The nanobody studied here covered a patch of helix and neighbouring loops on its target, the uncharacterized 12.4 kDa protein of the nrdA-td intergenic region of phage T4. This surface mixed nonpolar side chains with acidic groups and exposed backbone.

Target sequence: MTNYSSVGRLCRVVNKYKSDFDVNIHRGTFWGNYVGKDAGSREAAIELFKKDFIRRIKSGEITKAHLEPLRGMRLGCTCKPKPCHGDIIAHIVNRLFKDDFQVEDLCN

Starting nanobody: QLQLVESGGGLVQAGGSMRLSCAASRNTKDFWSGWHRQAPGKQRELVAKIYRRYISYADSVKGRFTISRDNTKNTVYLQMNSLKVEDTAVYYCAALNLDTVKLYWGQGTQVTVSS

In silico complex, binder last:
């Protein structure tokens, strides 16, 4: 599938105080990291989010129809340049809409 | 609540043109909007989308279909030119609030392209 106005653009995370962004991913939105709120480290919070996000995709709670709108979008966070849960979202979106990749191929 | 109503479908000869409309019950200027289609026995597929300044098309319709938005009428359009028999399908419009992921669908409009 060719994107006329955003060909080659990947879904990615930006710092919303340093850049324009398209989608808010903080708590208060659907995309927030609720399962990682009380984790003991940033890395632990991201890992909890990853497992939960993949589970929700495989169960059908989050579908390709929910994820396709994120293709090519800038996900706004306050964490960059540090890693955040948005990196998981962006990575999965960029993989799911390549040819040959299926939701069943996601690994927890 | 958001209601979406498609119109403009019908029968058209191959090579012809048709314009679909998706009227929303309220302002959707900040929503992701898309046109999907489903042919008999096939999965529903996205054919065109519009969000803010971003527009994209499926490869099978690129150069023939154009999506546009008129925010004063709360309406998203799909202009379909050079229609082919394989464009025959029920066409659905969709709108998504990206913050809440609430996805709204219209009831669909049939497009039949005859040779």
């Amino acid at each position: 599938m060719t994107n006329y106005s955003s060909v080659g653009r990947l879904c990615r995370v930006v710092n919303k105080y340093k850049s324009d962004f398209d989608v808010n991913i903080h708590r208060g939105t659907f995309w927030g990291n609720y399962v990682g709120k009380d984790a003991g480290s940033r890395e632990a919070a991201i890992e909890l989010f990853k497992k939960d996000f993949i589970r929700r995709i495989k169960s059908g709670e989050i579908t390709k129809a929910h994820l396709e709108p994120l293709r090519g979008m800038r996900l706004g966070c306050t964490c960059k340049p540090k890693p955040c849960h948005g990196d998981i979202i962006a990575h999965i979106v960029n993989r799911l809409f390549k040819d040959d990749f299926q939701v069943e191929d996601l690994c927890n | 609540q958001l209601q979406l109503v498609e119109s403009g479908g019908g029968l058209v000869q191959a090579g012809g043109s048709m314009r679909l409309s998706c009227a929303a019950s309220r302002n959707t200027k900040d929503f992701w909007s898309g046109w999907h289609r489903q042919a008999p026995g096939k999965q529903r597929e996205l054919v065109a989308k519009i969000y803010r300044r971003y527009i994209s098309y499926a490869d099978s319709v690129k150069g023939r279909f154009t999506i546009s938005r008129d925010n004063t009428k709360n309406t998203v359009y799909l202009q379909m030119n050079s229609l082919k028999v394989e464009d025959t399908a029920v066409y659905y419009c969709a709108a998504l609030n990206l913050d809440t992921v609430k996805l709204y669908w219209g009831q669909g409009t049939q497009v039949t392209v005859s040779s």

All structures and binding outcomes were computational estimates, and none was measured. Residues were numbered sequentially along each chain, not by an antibody scheme. Each design was made from, and compared with, the best one so far, called the parent sequence.

The first mutation, p.Leu103Tyr in CDR3, improved predicted affinity for the target. Leucine had only grazed Ala65 in the target's helix, whereas tyrosine rested against it and hydrogen-bonded to its backbone. The longer, hydroxyl-tipped side chain probably bridged a gap that leucine could not. This design became the parent sequence.

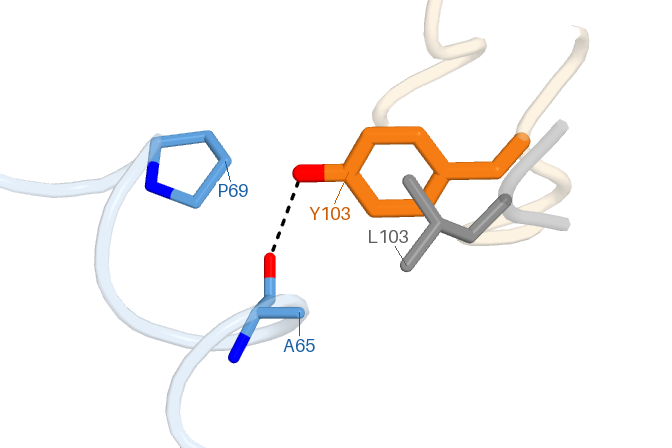
The p.Leu103Tyr site, with the old side chain gray, the new one orange, and target Ala65 and Pro69 blue. Dashes in these pictures mark polar contacts in a single prediction; the text counts only contacts that most of the models share.

When p.Arg53Tyr/p.Val101Tyr was introduced, the modelled complex was weaker. In CDR2, Tyr53 replaced an arginine lying near the like-charged target Arg74 and contacted target Ser5. In CDR3, Tyr101 kept valine's contacts with target Phe30, Trp31 and His66, adding a hydrogen bond to the His66 backbone. However, the binder shifted, separating its Tyr54 from target Asp22 and its Leu96 from target Pro69. Those losses may have outweighed the gains, and the pair was dropped.

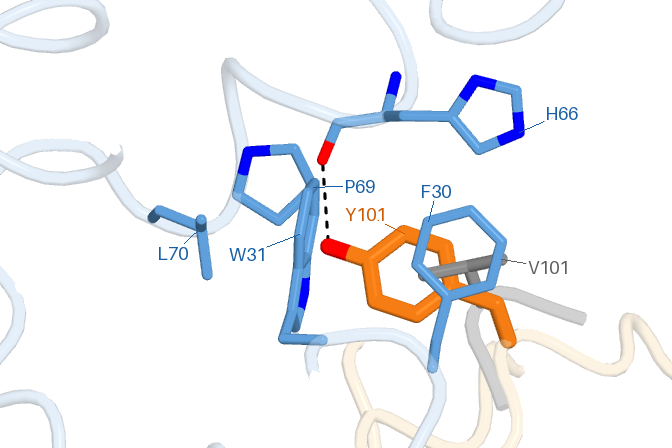
The p.Val101Tyr site with target Phe30, Trp31, His66, Pro69 and Leu70.

In the p.Tyr54Phe/p.Thr100Leu variant, predicted binding was far weaker than in the parent sequence, which was retained. The binder's Tyr54 had hydrogen-bonded to target Asp22 and Arg74, while Thr100 in CDR3 only brushed target Phe30. Phenylalanine lacks tyrosine's hydroxyl, but no reliable model of the complex emerged to show which mutation mattered.

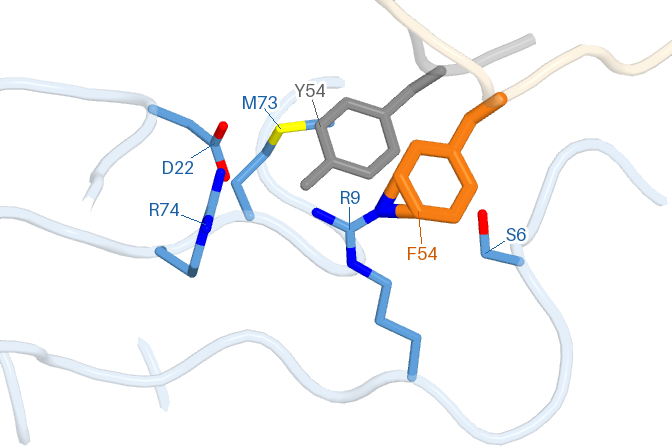
The p.Tyr54Phe site with target Asp22, Met73 and Arg74.

The pair p.Trp32Ile/p.Val101Leu appeared highly detrimental to computed binding and was discarded. Trp32 in CDR1 had lain against target Pro69, and Val101 against target Phe30, Trp31 and His66. Aromatic rings stack well on proline, so losing one may have hurt, although the new binder could not be placed with confidence.

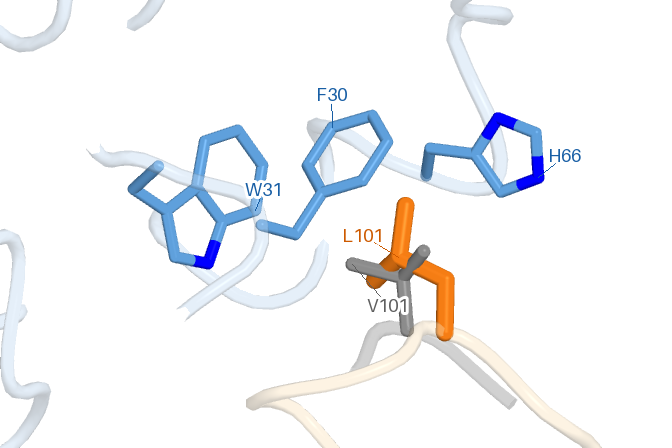
The p.Val101Leu site with target Phe30, Trp31 and His66.

Applied to the same parent sequence, p.Tyr51Asn/p.Leu98Tyr was predicted to impair binding. Tyr51 in CDR2 had touched target Asp22 and Met73 and hydrogen-bonded to the Asp22 backbone, while Leu98 in CDR3 met target Val23 and Pro69. Asparagine may have been too short to stand in for tyrosine, but the new geometry was uncertain. Neither mutation was kept.

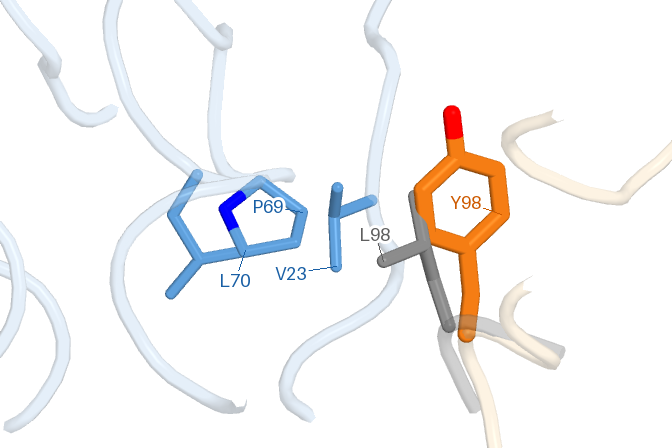
The p.Leu98Tyr site with target Val23, Pro69 and Leu70.

The CDR3 pair p.Leu98Ile/p.Thr100Ile weakened predicted affinity. Ile98 preserved leucine's contacts and added target Leu70, and Ile100 remained at the fringe of target Phe30. Elsewhere, CDR2 reached the target's N-terminus, but the binder's Tyr103 let go of target Ala65, possibly a poor exchange. The parent sequence stood.

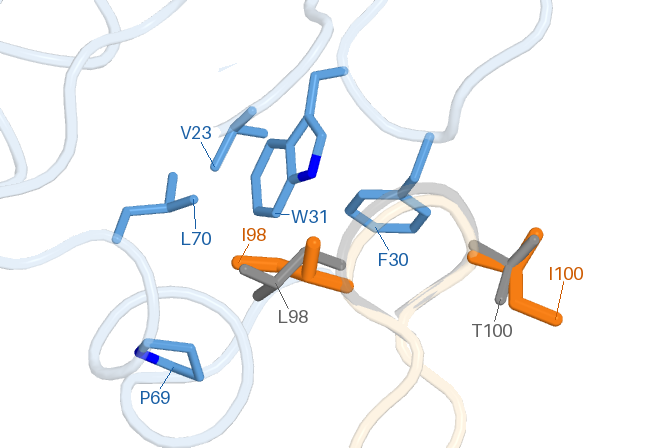
The p.Leu98Ile/p.Thr100Ile sites with target Val23, Phe30, Trp31, Pro69 and Leu70.

When p.Arg52Lys/p.Tyr54Gly was introduced into CDR2, the modelled complex was tighter. Arg52 had formed a salt bridge with target Asp22 and a hydrogen bond to the backbone of target Phe21, yet Lys52 scarcely reached either. Gly54 gave up tyrosine's contacts, and as the binder moved, its Leu98 left target Pro69. These losses did not explain the gain, though glycine may have let the loop relax. Both mutations were carried forward.

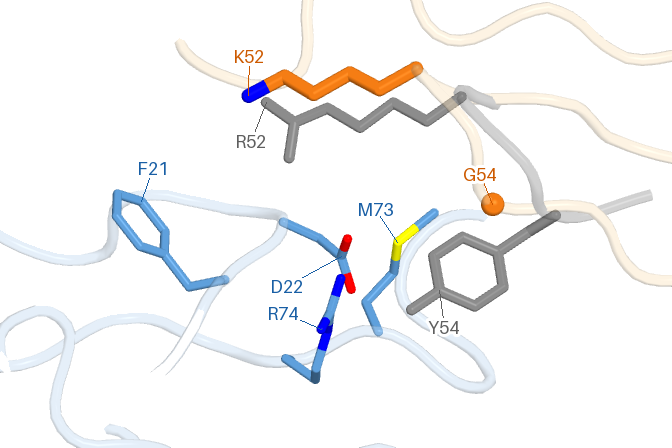
The p.Arg52Lys/p.Tyr54Gly sites with target Phe21, Asp22, Met73 and Arg74.

In the p.Ser56Tyr/p.Tyr103Phe variant, binding was computed to be far weaker than in the new parent sequence. Ser56 in CDR2 had made no lasting contact, whereas Tyr103 hydrogen-bonded to target Ala65. Either added bulk at 56 or the missing hydroxyl at 103 could have been responsible, but there was no dependable structure to consult. The design was set aside.

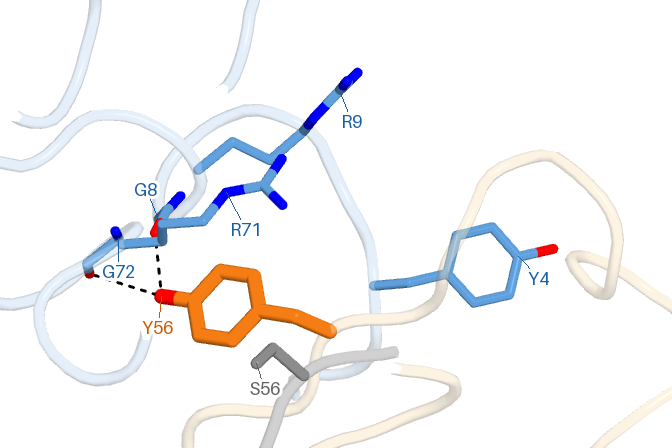
The p.Ser56Tyr site with target Tyr4, Gly8, Arg9, Arg71 and Gly72.

The pair p.Leu98His/p.Val101Ala appeared very damaging to predicted binding and was not adopted. Leu98 had leaned on target Val23, and Val101 on target Phe30, Trp31 and His66. Together the mutations reduced the nonpolar surface of CDR3, a plausible cause, although the binder's placement was unresolved.

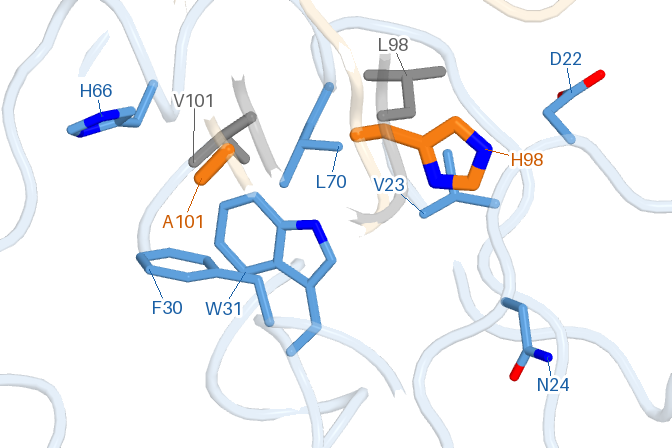
The p.Leu98His/p.Val101Ala sites with target Val23, Phe30, Trp31 and His66.

Applied next, p.Trp32Val/p.Tyr51Leu was predicted to be detrimental. Val32 hardly reached target Pro69, and Leu51 touched target Pro69 and Met73 but lost the hydrogen bond to Asp22. The repositioned binder gained a salt bridge from its Lys49 to target Glu68, while its Tyr103 lost the hydrogen bond to target Ala65. The smaller side chains seemed poor substitutes for the aromatic pair and were dropped.

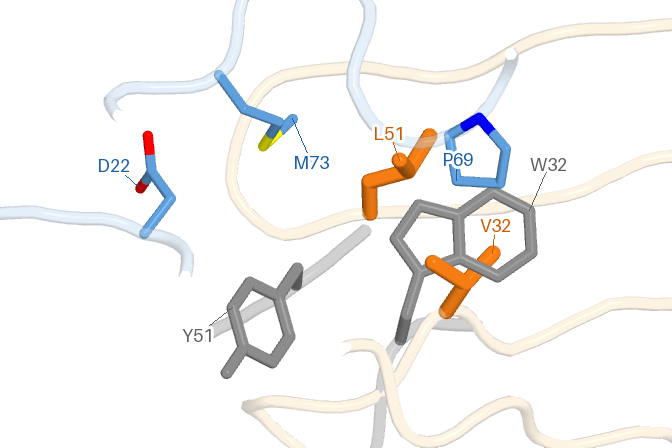
The p.Trp32Val/p.Tyr51Leu sites with target Asp22, Pro69 and Met73.

The CDR3 pair p.Asn97Ser/p.Val101Ala greatly weakened predicted affinity. Asn97 had no consistent partner on the target, though it may have supported the loop, and alanine shortened the side chain facing target Phe30, Trp31 and His66. Without a trustworthy model the cause stayed open, and the parent sequence was unchanged.

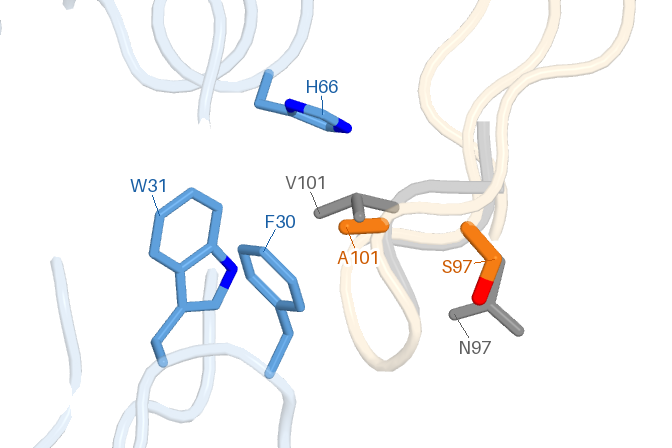
The p.Asn97Ser/p.Val101Ala sites with target Phe30, Trp31 and His66.

When p.Tyr51Asn/p.Asp99Leu was introduced, the computed complex was far weaker and its arrangement uncertain. The design removed the ring that had spanned target Asp22 and Met73. It also replaced Asp99 in CDR3, which had touched target Thr29 and paired backbone to backbone with target Phe30. Disturbing both loops may have been too costly, and neither mutation was retained.

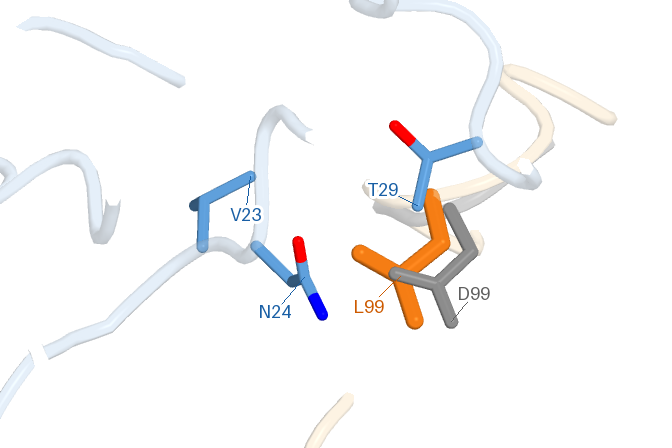
The p.Asp99Leu site with target Val23, Asn24 and Thr29.

The CDR3 pair p.Leu96Met/p.Val101Ser appeared detrimental to modelled binding. Met96 added target His66 to leucine's contact with Pro69, but the small, polar Ser101 held only target Phe30. The binder shifted, and its Tyr103 lost the hydrogen bond to target Ala65. New contacts from CDR1 and CDR2 apparently did not compensate, so the design was abandoned.

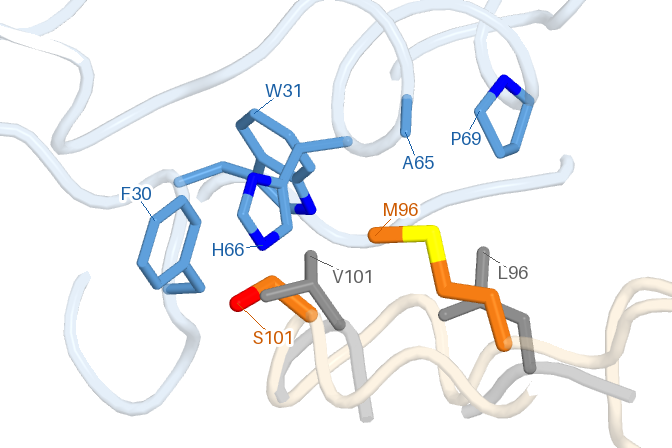
The p.Leu96Met/p.Val101Ser sites with target Phe30, Trp31, Ala65, His66 and Pro69.

Applied to the same loop, p.Leu96Phe/p.Leu98Phe was predicted to benefit binding. Phe96 covered target His66 as well as Pro69, and Phe98 extended from target Val23 to Pro69 and Leu70. In the adjusted complex, the binder's His36 hydrogen-bonded to target Glu68 and its Tyr103 reached target Pro69, although its Asp99 disengaged. The broad rings probably covered this largely nonpolar patch more fully, and both joined the parent sequence.

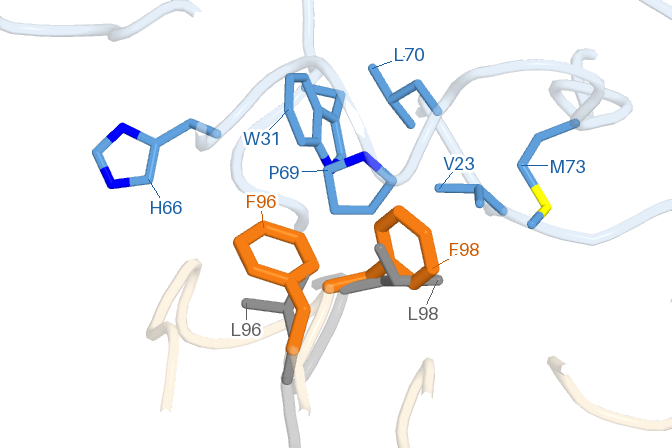
The p.Leu96Phe/p.Leu98Phe sites with target Val23, Trp31, His66, Pro69, Leu70 and Met73.

In the p.Ser56Gly/p.Val101Ala variant, predicted binding was far stronger than in the parent sequence. Ala101 kept target Phe30 but lost His66. Ser56 had skimmed target Ser6, whereas Gly56 lay lightly against the target's strand at Phe101, Gln102 and Val103. The binder's His36 lost its hydrogen bond, but its Leu46 and Lys49 now met target Phe101, and Lys49 also target Val103. Glycine may have made room for this strand. Alanine at 101 had also featured in designs that fared much worse, so neither mutation could be credited alone. Both were kept.

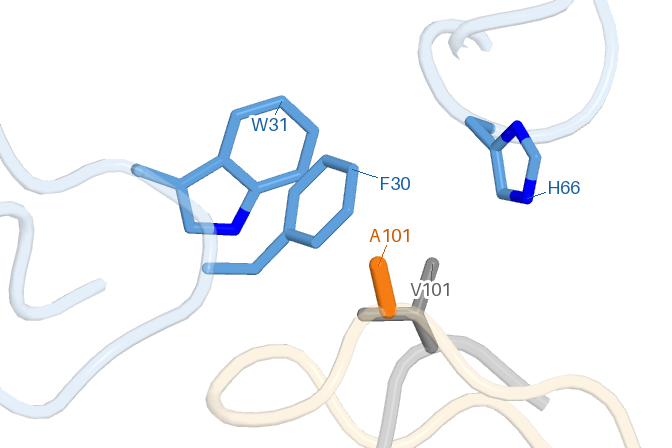
The p.Val101Ala site with target Phe30, Trp31 and His66.

That design was the best overall, with far better predicted binding than the starting nanobody. It carried p.Arg52Lys/p.Tyr54Gly/p.Ser56Gly/p.Leu96Phe/p.Leu98Phe/p.Val101Ala/p.Leu103Tyr, and its interface was modelled with confidence.

Final sequence: QLQLVESGGGLVQAGGSMRLSCAASRNTKDFWSGWHRQAPGKQRELVAKIYKRGIGYADSVKGRFTISRDNTKNTVYLQMNSLKVEDTAVYYCAAFNFDTAKYYWGQGTQVTVSS

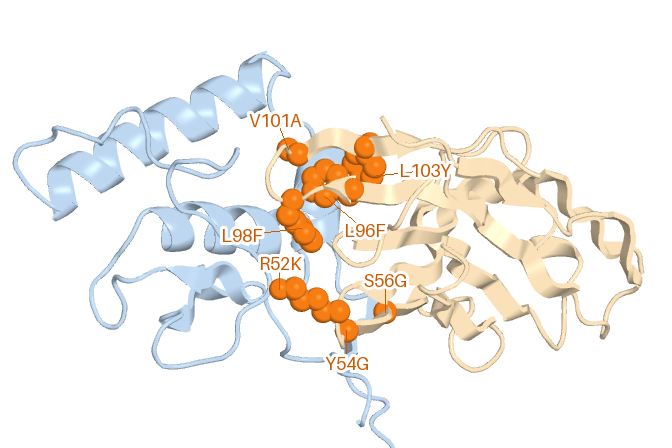
The whole final complex, with the target pale blue, the binder pale orange and the side chains that differ from the start as orange spheres.

The predictions favored aromatic side chains gathered around target Pro69: the binder's Trp32, Phe96, Phe98 and Tyr103. Tyrosine suited binder positions 51 and 103, where it combined packing with hydrogen bonds to the backbone of target Asp22 and Ala65, respectively. The backbone at binder positions 98 and 99 secured CDR3 to target Trp31 and Phe30.

They also favored a CDR2 with lysine at 52 and glycines at 54 and 56, together with alanine at CDR3 position 101, although none of these was tested alone. In the best model, the binder's Arg53, Ile55, Tyr57 and Asp59 paired backbone to backbone with target Leu106, Glu104, Gln102 and Asp100. The framework contributed too, with Leu46 against target Phe101 and Lys62 in a salt bridge with target Glu104.

Designs fared worse in the predictions when they put smaller residues at binder positions 32 or 51, histidine, tyrosine or isoleucine at 98, anything larger than valine at 101, or tyrosine at 56 with phenylalanine at 103. All of these came as paired mutations, so they marked choices to avoid without establishing the cost of any single residue.